Researcher: What is the starting design, and how does it sit on its target, an HPt domain-containing protein from Negativicutes?

The target sequence is: MTVYRIQIDQELADLIPGFMENRNSDIIQLTAALQQEDYAKIMVVGHTLKGIGGGYGFPVITDLGAAIEQAAKDQDIDKAYELVAELKAYLQSVEIVYE

The starting binder is: DVQLVESGGGLVQPGGSLRLSCVASGFTFSTQAMGWVRQAPGKGLEWVSYILVSGITRYADSVEGRFAISRDNAKNTLYLQMNRLKPEDTAVYYCAKEYVPGRGGKVDPSAIAGQGTQVTVSS

In silico complex, binder last:
């Protein structure tokens, strides 16, 4: 079983459940946009993920968000599918450890 | 039964280079994000680098520009090229399956499965 453990400051504990729920919504939006090859939508969500990951201290989300945005700019639908699949797997596997 | 076997460490002078290898078995290597962590004498675990399934890499500030992580999925092998080594790089280096750094780069000890490889940088 794959588990990514990430340590988060205790002071952010109240914000994390909402943050993660919003990422589930992002996956739903990306999945629909991929099927429609809606590169503008993929680009916007990727850009948002890039910014939000940095703000909450999730570097994997930042890196995947930036790559999703770039794949949309390149109109590389196969790469976009690959990256969204990795983001989804990451989000399903993260275990938050508060400090 | 996951196995990670690190190798390539040794004694090197400041400014030198080493290439670490980690051979993986017991899981599907090509579908796992992988990383390197290290433990200096008397210190806790420090995150060094990761490489995602997609090939995206990230490095700790202290090693960026000097270290390069890579992988060869056909050989189930993870690499760390270390250049311009400094005495503060002295540590036991471990590869880590499923490692994801948190804020501050802290490492969960459960991410480590191998014995590590010793890197000593000394004049």
């Amino acid at each position: 079983m794959t588990v990514y453990r990430i340590q988060i400051d205790q002071e952010l504990a109240d914000l994390i459940p909402g943050f993660m729920e919003n990422r589930n919504s992002d996956i739903i939006q990306l999945t629909a946009a991929l099927q429609q090859e809606d590169y503008a939508k993929i680009m916007v969500v990727g850009h948002t993920l890039k910014g939000i990951g940095g703000g909450y201290g999730f570097p994997v989300i930042t890196d995947l968000g930036a790559a999703i945005e770039q794949a949309a700019k390149d109109q590389d639908i196969d790469k976009a599918y690959e990256l969204v699949a990795e983001l989804k797997a990451y989000l399903q596997s993260v275990e938050i450890v508060y400090e | 039964d996951v196995q990670l076997v690190e190798s390539g460490g040794g004694l090197v002078q400041p400014g030198g280079s080493l290439r670490l290898s980690c051979v993986a078995s017991g899981f599907t290597f090509s579908t796992q994000a992988m990383g390197w962590v290290r433990q200096a004498p008397g210190k806790g675990l420090e995150w060094v680098s990761y490489i995602l399934v997609s090939g995206i890499t990230r490095y700790a500030d202290s090693v960026e520009g000097r270290f390069a992580i890579s992988r060869d999925n056909a050989k189930n092998t993870l690499y760390l090229q270390m250049n311009r080594l400094k005495p503060e790089d002295t540590a036991v280096y471990y590869c880590a399956k499923e490692y994801v750094p948190g804020r501050g780069g802290k490492v969960d000890p459960s991410a480590i499965a191998g014995q590590g490889t010793q890197v000593t940088v000394s004049s």

Modeller: It is a nanobody, numbered sequentially rather than by an antibody scheme. None of these binders has been made or assayed; structures and binding effects alike are predictions.

Binder residues Y50 to R58 lie against the target's helices. Y50 and L52 cover target V60, Y50 and R58 engage target D63, and V53 and S54 hydrogen-bond to target E86. Along a target strand, binder A33, E98 and V100 rest against Y4. Binder R103, K106 and D108 form salt bridges with target D9, E99 and R5, respectively.

Researcher: Each round builds on the best design so far, the parent sequence. What do Y50R and S54T do?

Modeller: The variant is predicted to bind much more weakly. In the parent sequence, Y50 lies on target V60 and hydrogen-bonds to D63, while S54 bonds to target K79 and E86. The variant cannot be placed reliably. Losing the aromatic ring or crowding the serine's site could be responsible.

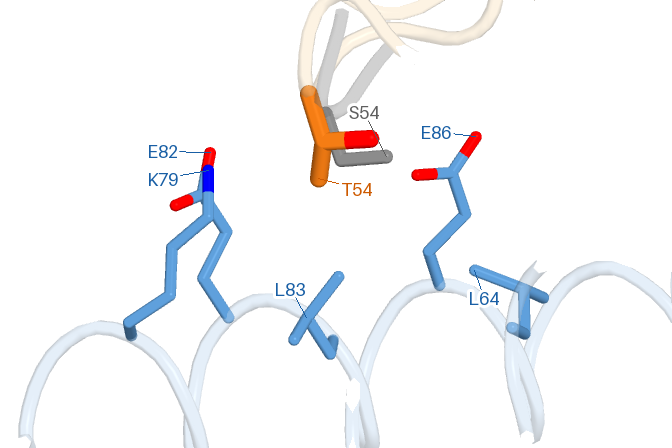
S54T is overlaid on the earlier pose near target K79, L83 and E86, with the old side chain gray, the new one orange and target residues blue. Dashes in these pictures mark polar contacts in a single prediction; the text counts only contacts that most of the models share.

Researcher: What about R58N?

Modeller: It is expected to hurt greatly. R58 lies against target P59 and forms a salt bridge with D63. No dependable pose emerges with asparagine, which probably lacks the reach and charge for that role.

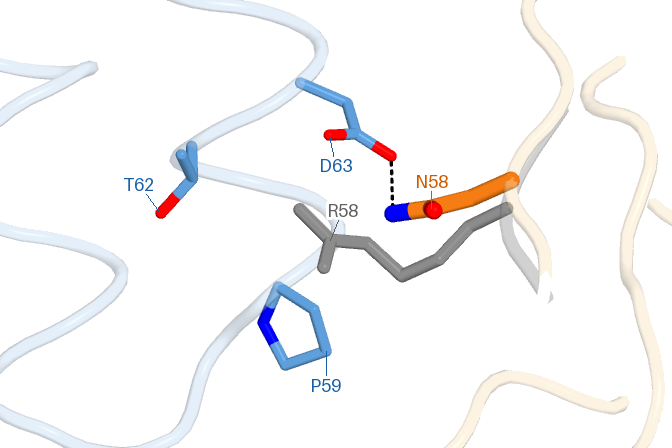
R58N is shown with target P59, T62 and D63.

Researcher: And E98M with A111Q?

Modeller: The predicted effect is positive, and both enter the parent sequence. E98 touches target T2 and Y4 and bonds to the V3 backbone; methionine keeps the Y4 contact. Q111 grazes target R5, where alanine has no stable contact, and binder V100 gains target P59. A nonpolar side chain may suit the Y4 ring better than a carboxylate, but neither replacement is tried alone.

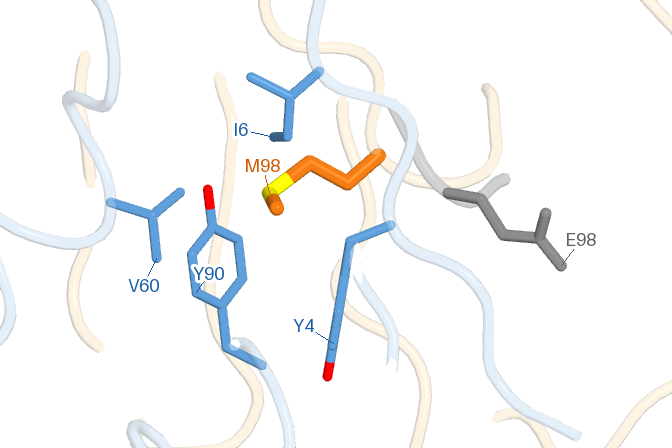
E98M is shown near target Y4, I6, V60 and Y90, with the old binder overlaid on the new pose.

Researcher: How does V53P fare?

Modeller: It is computed to be unfavorable. Proline still touches target E86 but loses valine's backbone hydrogen bond to it, a plausible cause, since proline has no amide hydrogen to donate. Binder V100 also loses contact with target I6.

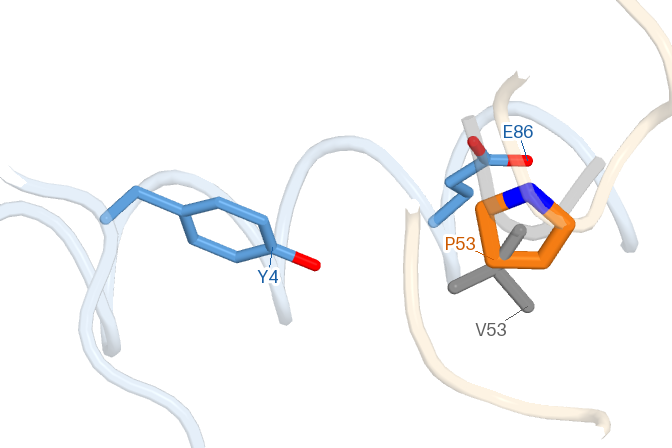
V53P is shown with target Y4 and E86.

Researcher: Suppose V53P comes with K106S?

Modeller: That pair is predicted to bind more weakly. The same E86 bond and I6 contact disappear. In this parent sequence K106 only brushes target Q7, as does serine, so little seems to change there.

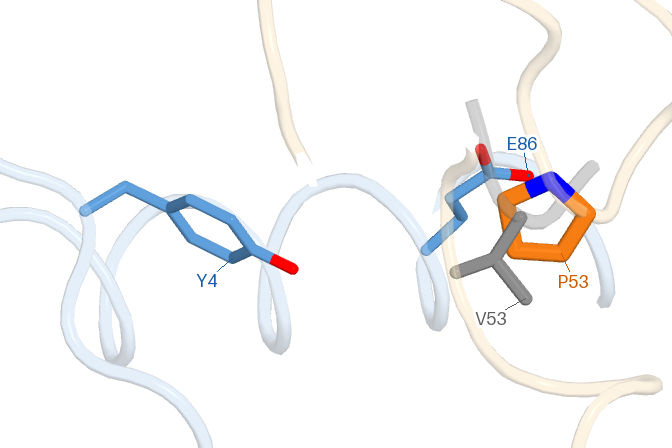
V53P appears beside target Y4 and E86.

Researcher: What does R103T do?

Modeller: Predicted binding is essentially unchanged. R103 by now only skims target D9, G55 and E99. Threonine makes a backbone-to-backbone hydrogen bond with target Q7 and bonds to the D9 backbone. These contacts bring no clear gain, and the replacement is not kept.

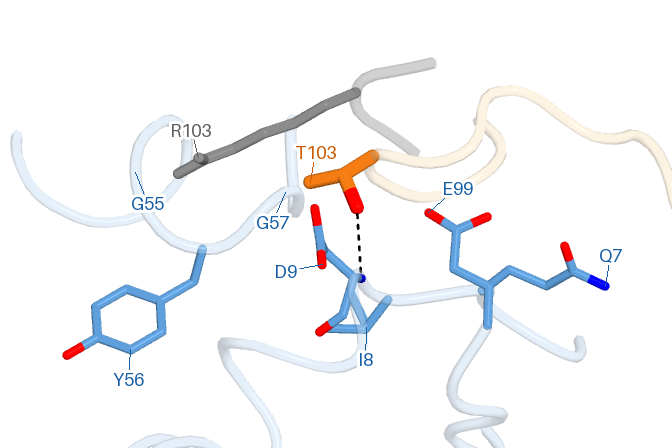
R103T is shown with target Q7, D9, G55 and E99.

Researcher: And Q32V with R103I?

Modeller: The computed effect is about neutral, so the parent sequence stands. Valine gives up Q32's contact with target T2, while isoleucine trades arginine's glancing contacts for packing against target I8, Y56 and G57. The loss and gain may cancel, or both may matter little.

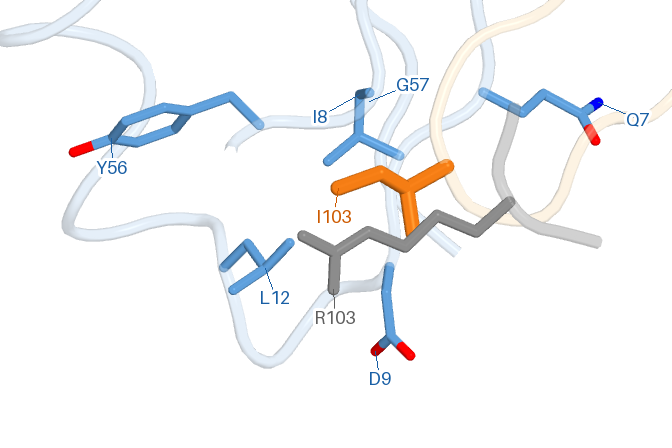
R103I is shown near target I8, Y56 and G57, with the old binder overlaid on the new pose.

Researcher: What about Q32A with R103T?

Modeller: This variant is predicted to bind more tightly, and both replacements are carried forward. A32 lets go of target T2. T103 again bonds to the backbone of target Q7 and D9, and now also nestles against I8 and D9. Since R103T alone is neutral, Q32A appears to contribute, at least alongside threonine. Perhaps the smaller residue lets the binder settle differently.

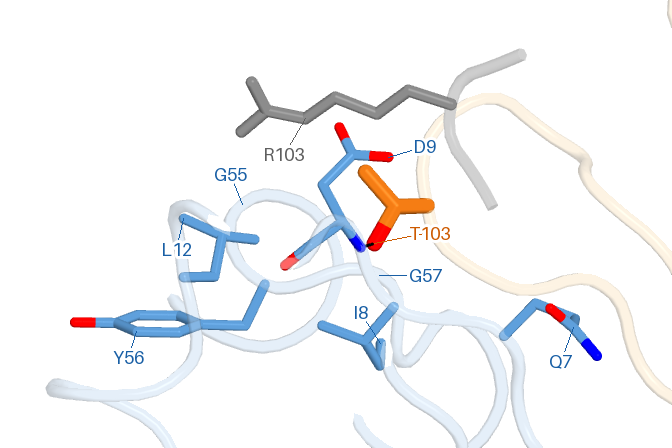
R103T is shown with target Q7, I8 and D9.

Researcher: What happens with F29I?

Modeller: It is expected to help, and it joins the parent sequence. Neither residue has a lasting contact with the target, and binder K97 loses a hydrogen bond to target T2, so the contacts do not explain the gain.

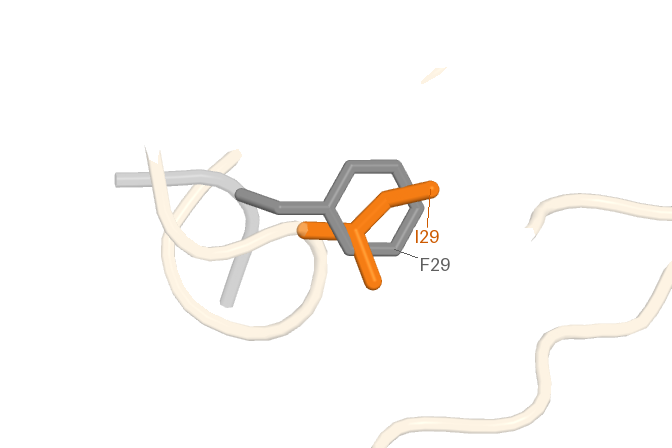
F29I is shown with no target residue near enough to draw.

Researcher: How do Y50K and L52R compare?

Modeller: They are computed to be strongly unfavorable. Y50 bonds to target D63 and the backbone of P59 and V60, while L52 covers target V60 and L64. The variant has no trustworthy pose. Charged side chains probably suit this nonpolar patch poorly, despite the acidic residues nearby.

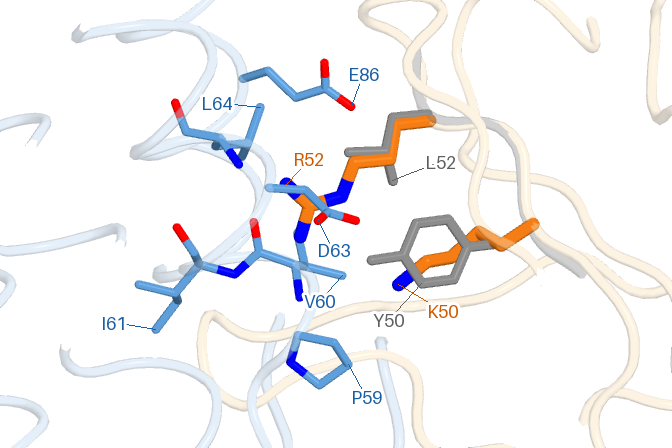
Y50K and L52R are overlaid on the earlier pose near target P59, V60, D63 and L64.

Researcher: And S54K with P101H?

Modeller: The predicted effect is strongly negative. S54 holds target E86 through backbone and side-chain hydrogen bonds, and P101 rests on target P59. Lysine might seem a natural partner for glutamate, but it may be too long for the serine's place, and histidine could disturb the other loop. Without a reliable pose, the cause stays uncertain.

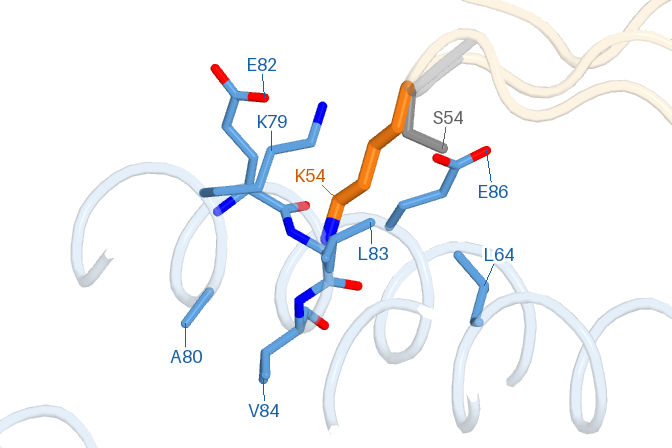
S54K is overlaid on the earlier pose near target K79, L83 and E86.

Researcher: What about the round with A33F and V53P?

Modeller: Binding is predicted to be much weaker. Alanine touches target Y4, whereas phenylalanine also reaches V60 and Y90. However, binder V100 loses Y4, Q111 loses its bond to the target V3 backbone, and proline again forfeits the E86 bond. The ring may displace its neighbours, though its effect is not separated from proline's.

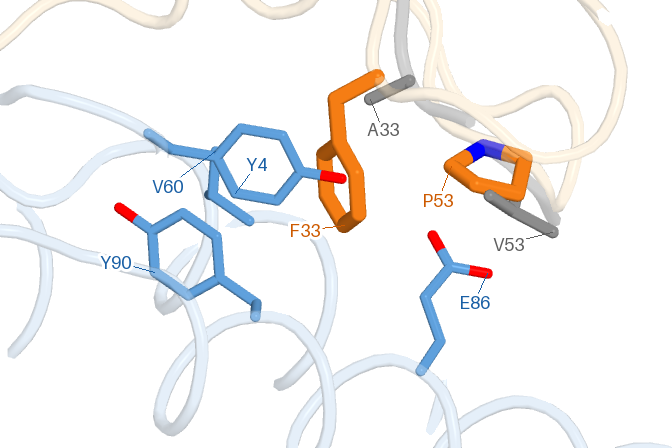
A33F and V53P are shown with target Y4, V60, E86 and Y90.

Researcher: What do L52F and S54D do?

Modeller: They are expected to hurt severely. The parent sequence has L52 against target V60 and L64, and S54 bonded to E86; the variant's placement is uncertain. Aspartate would probably repel that glutamate, and phenylalanine may not fit leucine's space.

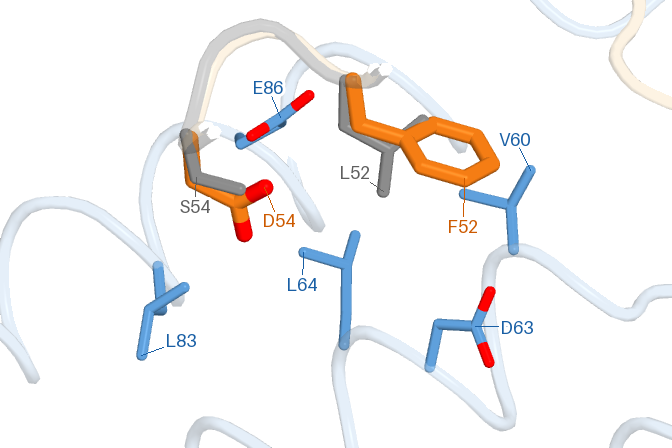
L52F and S54D are overlaid on the earlier pose near target V60, L64 and E86.

Researcher: How about T103L with K106N?

Modeller: The pair is computed to be highly unfavorable. Leucine keeps the backbone bond to target Q7 and touches G57, but loses threonine's packing against I8 and D9 and its bond to the D9 backbone. N106 touches target Q7 in place of lysine's salt bridge to D9. A looser hold around D9 may explain the drop.

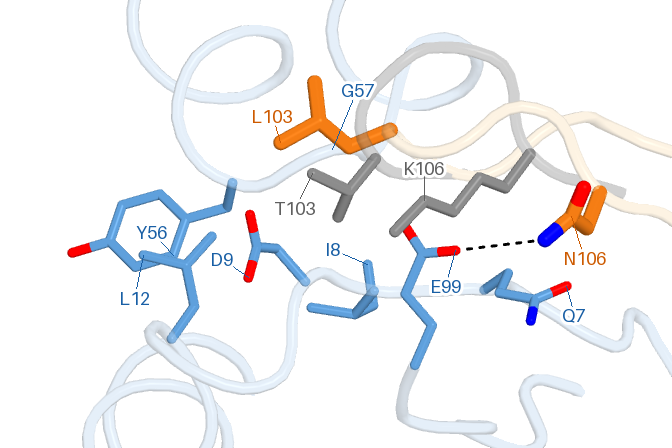
T103L and K106N are shown with target Q7, I8, D9 and G57.

Researcher: And I56L with T103I?

Modeller: This design is predicted to bind far more weakly. L56 adds target L64 and A67 to isoleucine's D63 contact. I103 retains target Q7 and I8 and adds L12, Y56 and G57. Yet threonine's contacts with target D9 vanish, as do binder K106's salt bridge to it and binder D108's contact with Q7. The extra nonpolar contact apparently fails to compensate, though either replacement could be at fault.

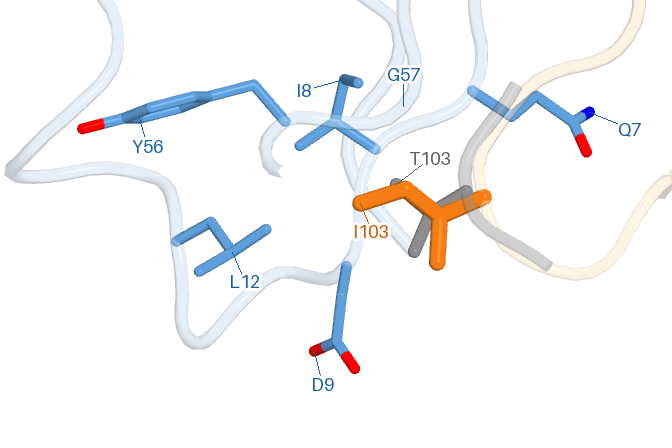
T103I is shown with target Q7, I8, D9, L12, Y56 and G57.

Researcher: What comes of Y50N with D108L?

Modeller: The predicted effect is large and negative. Y50 normally covers target V60 and bonds to D63, while D108 lies against target R5 and Q7. No pose is convincing enough to show the new contacts. Asparagine probably cannot fill the ring's space, and leucine removes a negative charge beside the target's arginine.

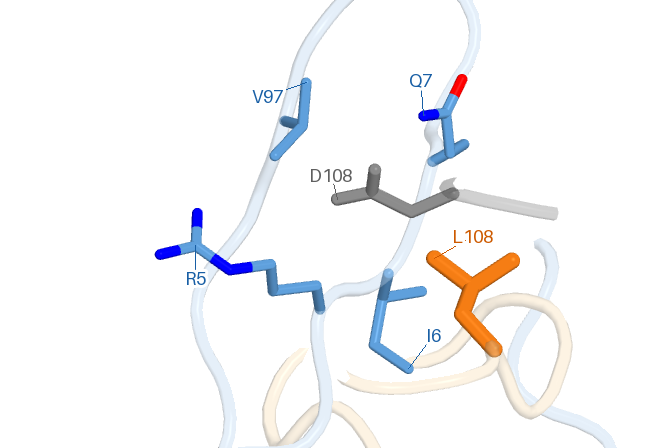
D108L is overlaid on the earlier pose near target R5, I6, Q7 and V97.

Researcher: Which design is best overall?

Modeller: The one carrying F29I, Q32A, E98M, R103T and A111Q. It is predicted to bind much more tightly than the start, with a confidently modelled interface.

Its sequence is: DVQLVESGGGLVQPGGSLRLSCVASGFTISTAAMGWVRQAPGKGLEWVSYILVSGITRYADSVEGRFAISRDNAKNTLYLQMNRLKPEDTAVYYCAKMYVPGTGGKVDPSQIAGQGTQVTVSS

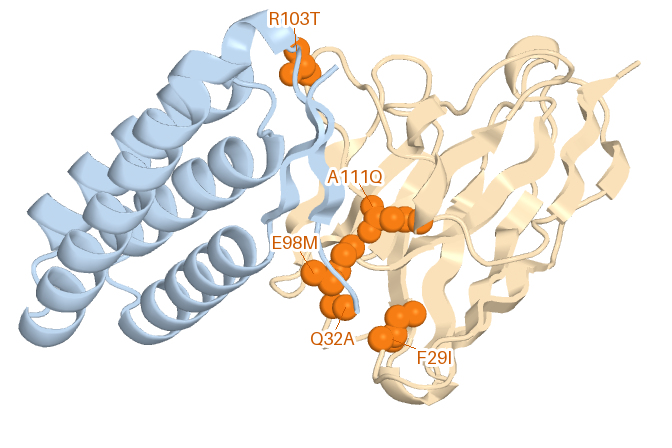
The whole final complex is shown with the target pale blue, the binder pale orange and side chains that differ from the start as orange spheres.

Researcher: So what does this target want from a binder?

Modeller: Against the helices, the predictions favor the original residues: aromatic Y50 and aliphatic L52 over target V60, long, positive R58 beside target D63, and a backbone amide at 53 with a small hydroxyl at 54 for target E86.

Along the strand, they favor small A33 and nonpolar M98 and V100 around target Y4, with polar D108 and Q111 near target R5. Threonine at 103, paired with alanine at 32, suits the target's backbone from Q7 to D9, while K106 supplies a charge for D9. Isoleucine is favored at binder position 29 for reasons the contacts leave open.

They disfavor proline at 53 and asparagine at 58. Variants that replace Y50, L52 or S54, enlarge A33, or give up target D9 also fare poorly, though that evidence comes from paired replacements. Overall, the predictions favor preserving the bonds to target D9, D63 and E86 over simply adding bulk.